The target is a nucleotidyltransferase domain-containing protein from Micrococcaceae, and the sequence shown may be only one of its domains. The binder, a nanobody, covers a surface where exposed nonpolar side chains sit among charged ones of both signs, on neighbouring helices, strands and loops. Structures and outcomes alike are computed: a structure prediction model's confidence in the interface stands in for measurement, and real binding is untested.

Target sequence: MIQAAKGTDLFIEFLSQRIGLWPLSPLQVTLFGSAARGDMGNRSDIDLLFIIPDGASDDLYERIADLAVEAYGLTGNDVRPMTYEAAEVHVAPIFDSITSEGIHVYGDEGWLRRRLAGKTAA

Starting nanobody: EVKLVESGGGLVQPGGSLRLSCAASGSIDELFTMGWYRQTPGKQRDLVADILDDDSTVYGDSVKGRFTISRDNTKNTVYLQMNSLKPEDTAVYYCYGQSSNAIRYWGQGTQVTVSS

A model of the two together, with the target as the first chain:
Amino acid sequence: MIQAAKGTDLFIEFLSQRIGLWPLSPLQVTLFGSAARGDMGNRSDIDLLFIIPDGASDDLYERIADLAVEAYGLTGNDVRPMTYEAAEVHVAPIFDSITSEGIHVYGDEGWLRRRLAGKTAA
Amino acid sequence: EVKLVESGGGLVQPGGSLRLSCAASGSIDELFTMGWYRQTPGKQRDLVADILDDDSTVYGDSVKGRFTISRDNTKNTVYLQMNSLKPEDTAVYYCYGQSSNAIRYWGQGTQVTVSS
Repeated sequence: MIQAAKGTDLFIEFLSQRIGLWPLSPLQVTLFGSAARGDMGNRSDIDLLFIIPDGASDDLYERIADLAVEAYGLTGNDVRPMTYEAAEVHVAPIFDSITSEGIHVYGDEGWLRRRLAGKTAA
Repeated sequence: EVKLVESGGGLVQPGGSLRLSCAASGSIDELFTMGWYRQTPGKQRDLVADILDDDSTVYGDSVKGRFTISRDNTKNTVYLQMNSLKPEDTAVYYCYGQSSNAIRYWGQGTQVTVSS
């Protein structure tokens, strides 16, 4: 319990600090899936939602890919970015789950929640 | 490396249906997500539908309720069932996949034309 929670916090800090050095920022980055729920199995994948600006350049996509590779090298677990540009975010059960269970990593912690609320009010 | 091969595009009347297929081969155990994007000339590509390895799905607003993404893991194939097609659905549809190391794979695209 204590060791797993400490490892997760350190990993989140690593991710946040690395992303903070990028010349272009994601709008929101959130850890989700089994890692966020604390259901760490023996080979648990580490799932990360990246919400990025519309029309993002290849540079931002490449940085996300490089980060996933680096994080795999540090953890030994597959790190799986699920990347959406802002306009691609729609109401879906997976996003509801991320809003309720996800662990904030970087950016605007409320972006996803507000986006989903706006679409249901329309 | 992953190779994605689309099929099933074509010409259809408004209100009609098509089923697109995307067969994945190669290092397919690496795939985390698969899905479909579409693009009309002069516009950015739009997300149509996405399916994760746990079968969670995301649909674009304009297709929700009309299109259904599904997967047959025994064939490593993702399907897009497109019903109630409209002229504005006319586009090149691209199969898309993203690996666990964030490598993005694209098919060559298949034309869907909904004639008025």

Residues are numbered sequentially along each chain, not by an antibody scheme. On the target, Tyr61, Ala65, Ala68, Val69 and Tyr72 form a largely nonpolar helical patch. Beside it runs a strand segment with Val79, Arg80, Pro81, Met82, Tyr84 and Glu85, followed by Glu88, His90 and a greasy stretch from Val91 to Phe95.

The starting nanobody is the first template. In CDR1, Phe32 covers target Arg80, Pro81 and Met82. In CDR2, Asp50 hydrogen-bonds to Tyr84, Leu52 meets Met82, Asp53 forms a salt bridge with Arg80, and Val58 sits against Ala92 and Phe95. In the framework, Asp61 pairs with Lys119 and His90. CDR3 lies over the helical patch and the strand.

The first mutant is S100R/N101I, in CDR3. Ser100 rests against target Arg80, while Asn101 only grazes Ala65, Ala68 and Val69. Should S100R/N101I be adopted, the target is predicted to be held much more weakly, so the template stays. The model gives no trustworthy pose from which to read new contacts. Placing a second positive charge beside Arg80 is a likely problem.

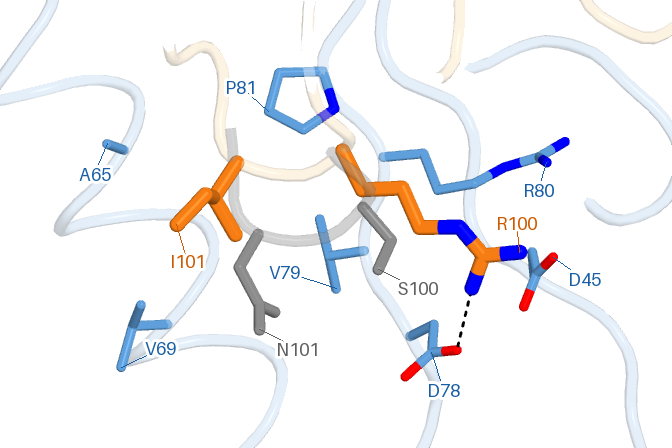
Close-up of S100R/N101I, with the old side chains gray, the new ones orange and target residues including Ala65, Val69 and Arg80 blue. In every panel, a dashed line is a polar contact in that particular model; a bond that most other predictions lack is treated as absent in the text.

Next comes L52E/D53N/V58I, all in CDR2, replacing the contacts with Met82, Arg80 and the Ala92/Phe95 pair. Scored on the computed structure, the mutant is predicted to be strongly detrimental, and the template is kept. Again the binding pose is unreliable. Asparagine lacks the negative charge that Asp53 offers Arg80, which probably contributes.

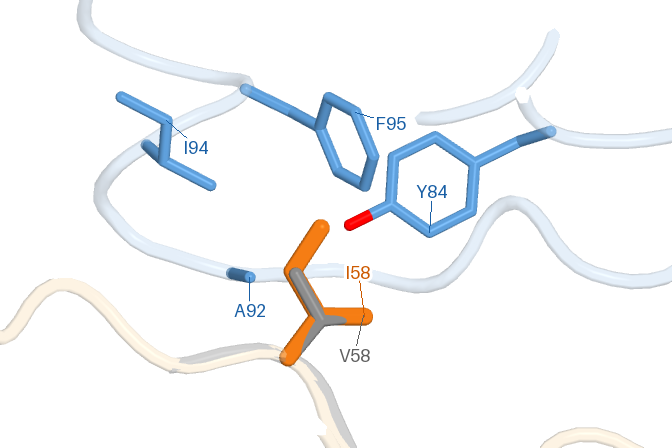
Close-up of V58I near target Tyr84, Ala92, Ile94 and Phe95, with the variant laid onto the earlier design's pose.

D50Y/R104L changes CDR2 and CDR3 together. Asp50 hydrogen-bonds to target Tyr84, and Arg104 lies against Tyr61. According to the structural model, D50Y/R104L greatly decreases binding to the target; the template is unchanged. No dependable new contacts emerge. Both mutations remove a charged side chain from a partly polar area, a plausible cost.

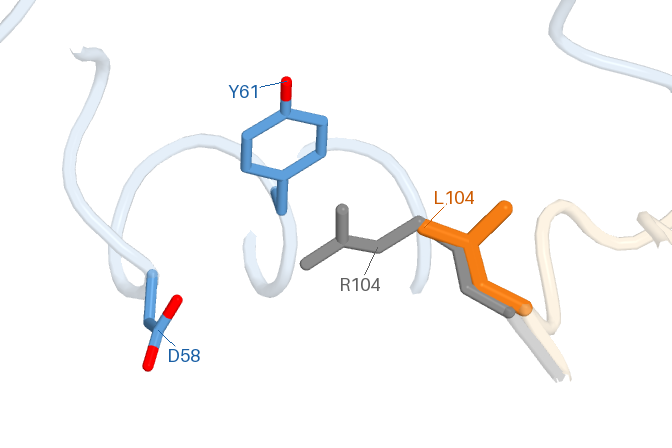
Close-up of R104L near target Asp58 and Tyr61, with the variant laid onto the earlier design's pose.

N101L/A102G returns to the tip of CDR3, where Asn101 skims the helical patch and Ala102 touches target Ala65 and Pro81. N101L/A102G in the binder: likely a better binder than the template, so it becomes the new template. Leu101 now rests on Ala65 and Val69, while Gly102 makes only slight contact. Elsewhere, Asp50 also lies against Tyr84, and Arg104 gains a hydrogen bond to the backbone of Thr83. A nonpolar leucine suits the nonpolar patch, though the two mutations are not separated.

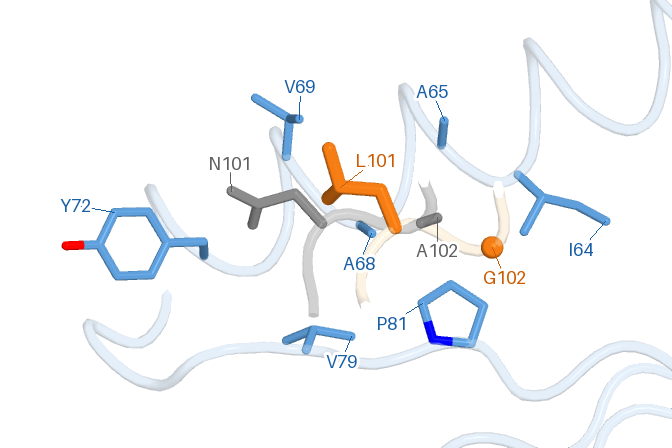
Close-up of N101L/A102G near target Ala65, Val69, Tyr72 and Pro81.

E30R/Q98P pairs a CDR1 residue that has no steady target contact with Gln98 of CDR3, which now hydrogen-bonds to the side chain and backbone of target Thr83. Should E30R/Q98P be adopted, the target is predicted to be held much more weakly; the template stays. The modelled pose is too uncertain to interpret. Proline restricts the backbone, which may not suit this loop.

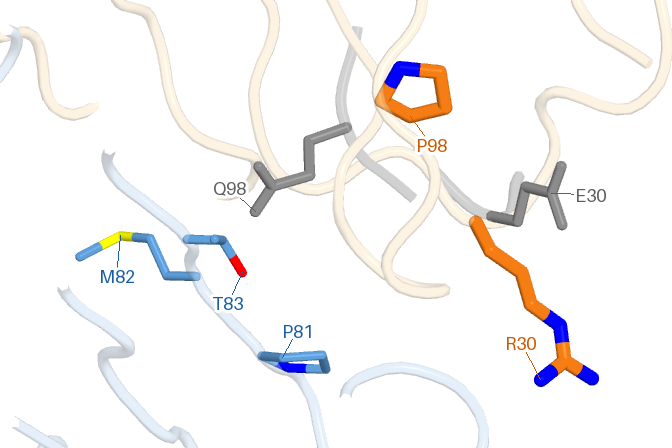
Close-up of E30R/Q98P, with target Pro81, Met82 and Thr83 drawn.

G102N/R104K stays in CDR3. Gly102 makes light contact with Tyr61, Pro81 and Thr83. Arg104 does far more: it hydrogen-bonds to Tyr61 and to the backbone of Thr83, and forms a salt bridge with Glu88. Scored on the computed structure, the mutant is predicted to be strongly detrimental, and the template is retained. No reliable pose follows. Lysine keeps the positive charge but has fewer hydrogen-bonding groups than arginine, so it may not replace that whole network.

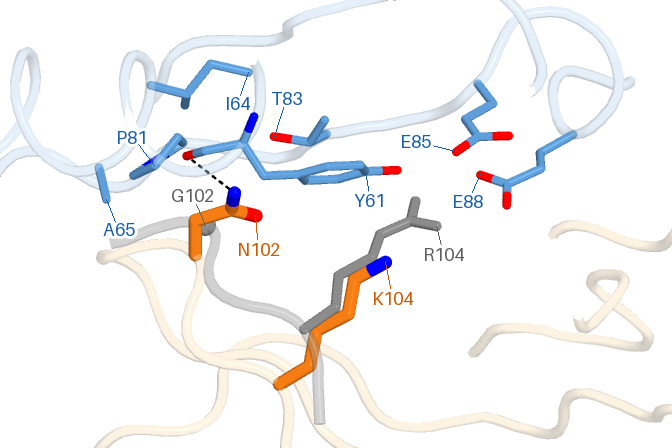
Close-up of G102N/R104K near target Tyr61, Thr83, Glu85 and Glu88.

D53Y/S100A alters two residues that both meet target Arg80, Asp53 through a salt bridge and Ser100 through packing. According to the structural model, D53Y/S100A greatly decreases binding to the target, and the template remains. This time contacts are visible: Tyr53 hydrogen-bonds to Asp47 and Arg80 and lies against Arg80, which Ala100 also touches. Contact with Arg80 therefore survives, but the opposite charge does not, and that may be the loss that matters.

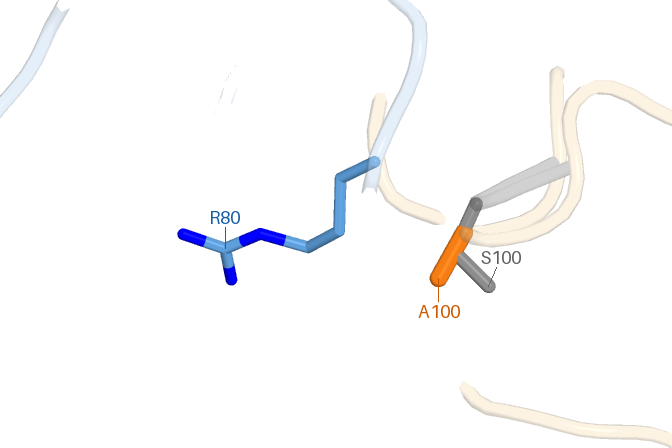
Close-up of S100A beside target Arg80.

T33L/S56D joins CDR1 and CDR2. Thr33 has no steady target contact, and Ser56 only brushes Ile94. T33L/S56D in the binder: likely a better binder than the template, and it is carried forward. Leu33 now meets Met82, as does Gln98, and Asp56 sits against Ile94. Nonpolar leucine is a natural neighbour for Met82; the benefit of aspartate beside Ile94 is less obvious, and the mutations are not tested apart.

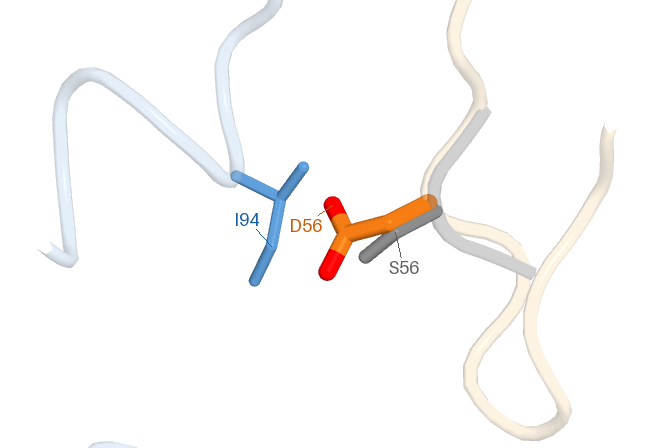
Close-up of S56D beside target Ile94.

V58I/Q98S replaces Val58, now in contact with Tyr84, His90, Ala92 and Phe95, and Gln98, which touches Met82 and hydrogen-bonds to Thr83. Should V58I/Q98S be adopted, the target is predicted to be held much more weakly; the template stays. Ile58 gains Ile94 but loses His90, and Ser98 scarcely reaches Pro81. The Asp61 salt bridge with Lys119 also disappears, along with the contacts from Asp56 to Ile94 and Leu101 to Ala65. These losses accompany the poorer prediction without showing which mutation drives it.

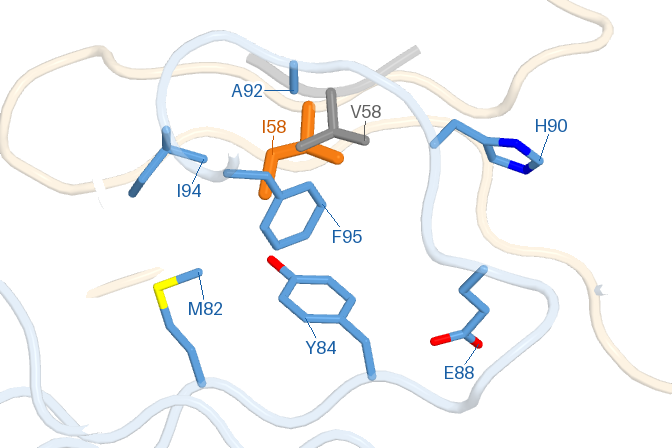
Close-up of V58I near target Tyr84, His90, Ala92, Ile94 and Phe95.

F32Y/Y59S/R104G spans all three CDRs. Phe32 covers Arg80, Pro81 and Met82, Tyr59 grazes His90, and Arg104 now forms salt bridges with both Glu85 and Glu88 besides its bonds to Tyr61 and Thr83. Scored on the computed structure, the mutant is predicted to be strongly detrimental, so the template holds. The model finds no pose worth reading. Glycine has no side chain with which to answer the two glutamates, a probable factor.

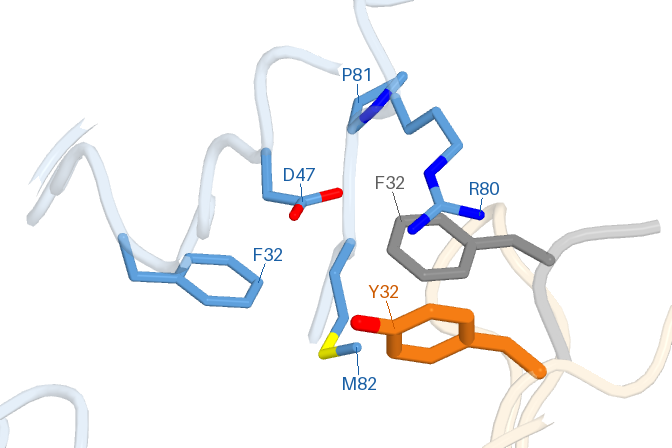
Close-up of F32Y near target Arg80, Pro81 and Met82.

V58I/Q98N revisits Val58 and Gln98, whose template contacts are unchanged. According to the structural model, V58I/Q98N greatly decreases binding to the target; the template is kept. Ile58 retains only Ile94, and Asn98 just skims Met82, Pro81 and Thr83. Asp56 loses Ile94, Leu101 loses Ala65, and Arg104 loses its hydrogen bond to Tyr61. Asparagine is shorter than glutamine, which may explain the missing Thr83 bonds, but not necessarily the whole outcome.

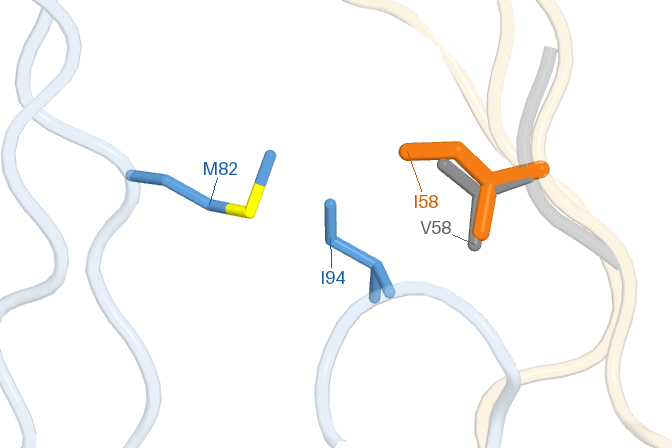
Close-up of V58I near target Met82 and Ile94, with the old binder laid onto the new pose.

D50Y/Q98V/S100A removes Asp50's hydrogen bond to Tyr84, Gln98's bonds to Thr83 and Ser100's contact with Arg80. D50Y/Q98V/S100A in the binder: likely a far poorer binder than the template, which stays in place. New contacts cannot be assigned. Tyrosine is much bulkier than aspartate and may crowd the space beside Tyr84.

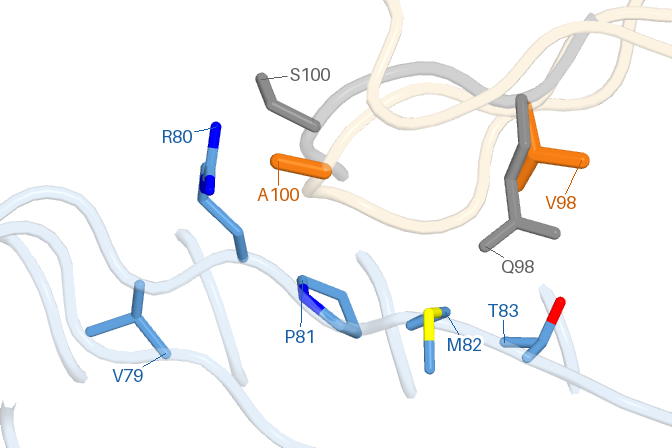
Close-up of Q98V/S100A near target Arg80, Met82 and Thr83, with the variant laid onto the earlier design's pose.

F32E/D56L/R104I replaces Phe32 over Arg80, Pro81 and Met82, Asp56 beside Ile94, and Arg104 with its glutamate, Tyr61 and Thr83 partners. Should F32E/D56L/R104I be adopted, the target is predicted to be held much more weakly, so the template does not change. The pose is not dependable. Isoleucine cannot form Arg104's salt bridges, a likely part of the cost.

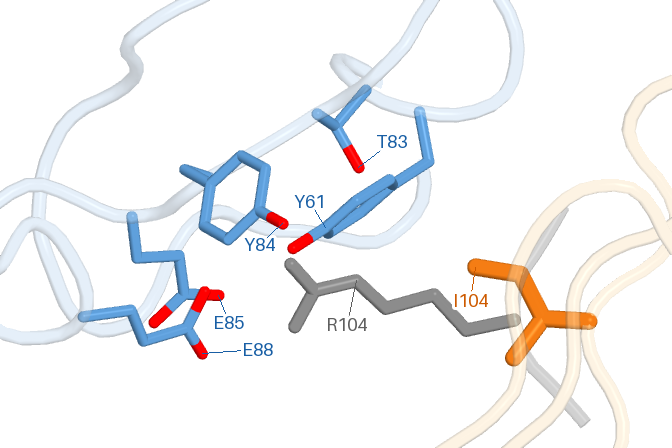
Close-up of R104I near target Tyr61, Thr83, Glu85 and Glu88, with the variant laid onto the earlier design's pose.

V58I/Q98S/S99A adds one mutation to a pair already tried on this same template. Val58 and Gln98 have the contacts described before, and Ser99 just touches Pro81. Scored on the computed structure, the mutant is predicted to be beneficial and becomes the new template. Ile58 reaches Tyr84, Ala92, Ile94 and Phe95, while Ser98 and Ala99 have no steady contact. Framework Arg45 gains a hydrogen bond to Tyr61 and salt bridges with Glu85 and Glu88, although Phe32 loses Pro81, Ser100 loses Arg80 and Leu101 loses Ala65. S99A thus makes the difference in the presence of the other two. Ala99 itself touches nothing steadily, so its effect is probably indirect.

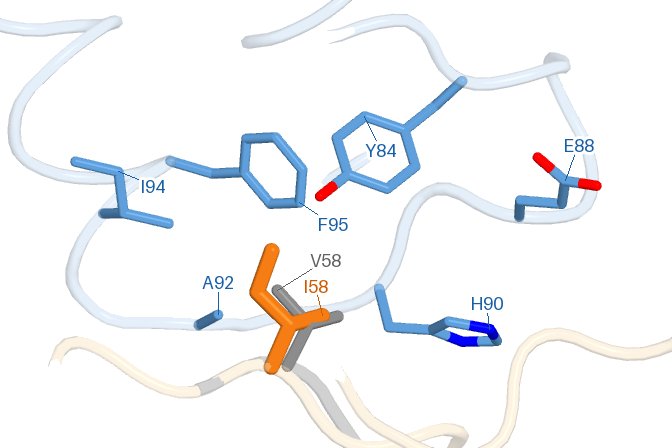
Close-up of V58I near target Tyr84, His90, Ala92, Ile94 and Phe95.

F32I/D53P changes Phe32, now against Arg80 and Met82, and Asp53, still paired with Arg80. According to the structural model, F32I/D53P greatly decreases binding to the target, and the template stays. No credible pose shows the replacements at work. Proline cannot supply the negative charge facing Arg80, which likely hurts.

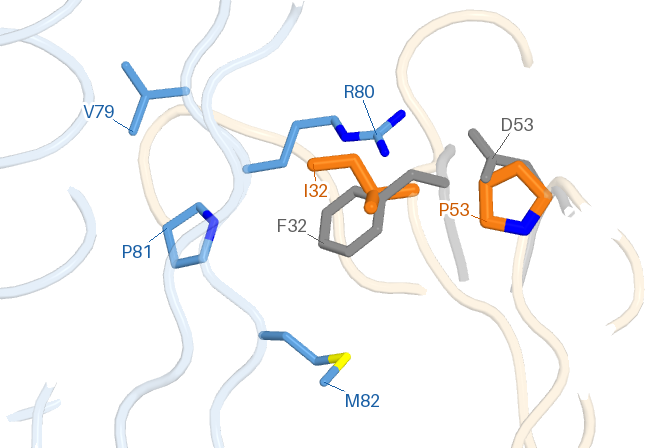
Close-up of F32I/D53P near target Arg80, Pro81 and Met82, with the variant laid onto the earlier design's pose.

F32L/L33Y/L101I changes three nonpolar residues. Phe32 touches Arg80 and Met82, Leu33 meets Met82, and Leu101 lies against Val69 and Tyr72 while its backbone hydrogen-bonds to that of Val79. F32L/L33Y/L101I in the binder: likely a far poorer binder than the template, which remains. The contacts cannot be resolved. Tyrosine is bulkier and more polar than leucine, so it may fit less well beside Met82.

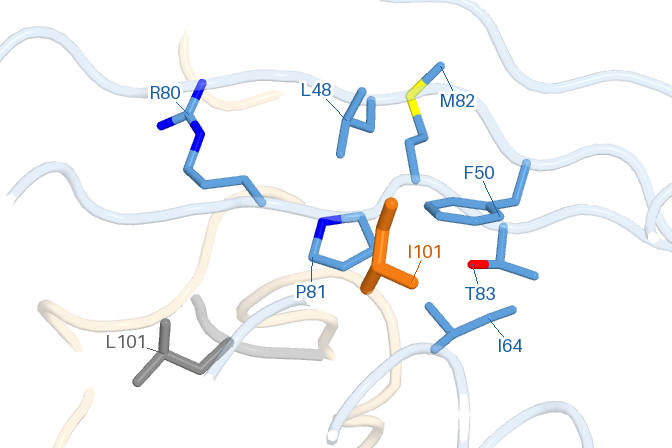
Close-up of L101I near target Ile64, Arg80, Pro81 and Met82, with the variant laid onto the earlier design's pose.

The overall best is therefore the V58I/Q98S/S99A mutant, which also carries T33L, S56D, N101L and A102G. It is predicted to be far better than the starting nanobody, with a confidently modelled interface.

Final nanobody: EVKLVESGGGLVQPGGSLRLSCAASGSIDELFLMGWYRQTPGKQRDLVADILDDDDTIYGDSVKGRFTISRDNTKNTVYLQMNSLKPEDTAVYYCYGSASLGIRYWGQGTQVTVSS

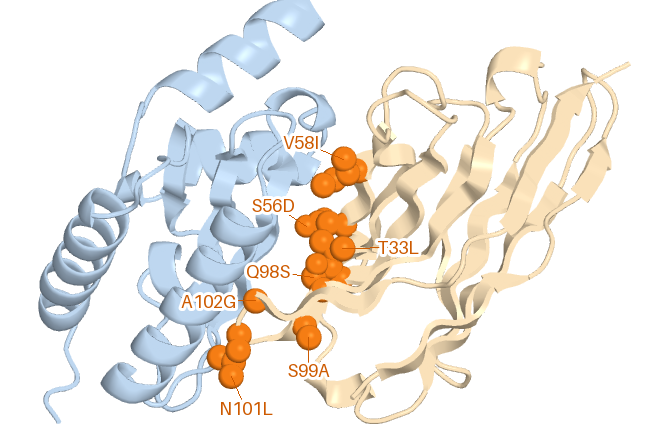
The whole final complex, with the target pale blue, the binder pale orange and the side chains that differ from the start shown as orange spheres.

For this target, the predictions favor a binder that matches charges around a nonpolar core. Position 53 wants an acid facing Arg80: asparagine, tyrosine and proline all appear in much poorer mutants. Position 104 wants arginine near Tyr61, since leucine, lysine, glycine and isoleucine all fare badly. Asp50, beside Tyr84, is best left alone, as is Phe32 over Arg80 and Met82. Because these replacements always came with others, their individual costs remain uncertain.

Leucine is favored at 33 against Met82 and at 101 against the helical patch, each on the evidence of a paired change; isoleucine at 101 appears only in poorer mutants. Small glycine at 102 is compatible with the best design, and arginine at 100, near Arg80, is best avoided. Isoleucine at 58 suits the greasy stretch around Ile94, but its value depends on its company. So does serine at 98, which is favored only alongside alanine at 99. CDR3 residues are therefore best judged together, even when they touch little themselves. The framework contacts of Arg45, Asp61 and Lys64 were never varied, but the final model gives good reason to preserve them.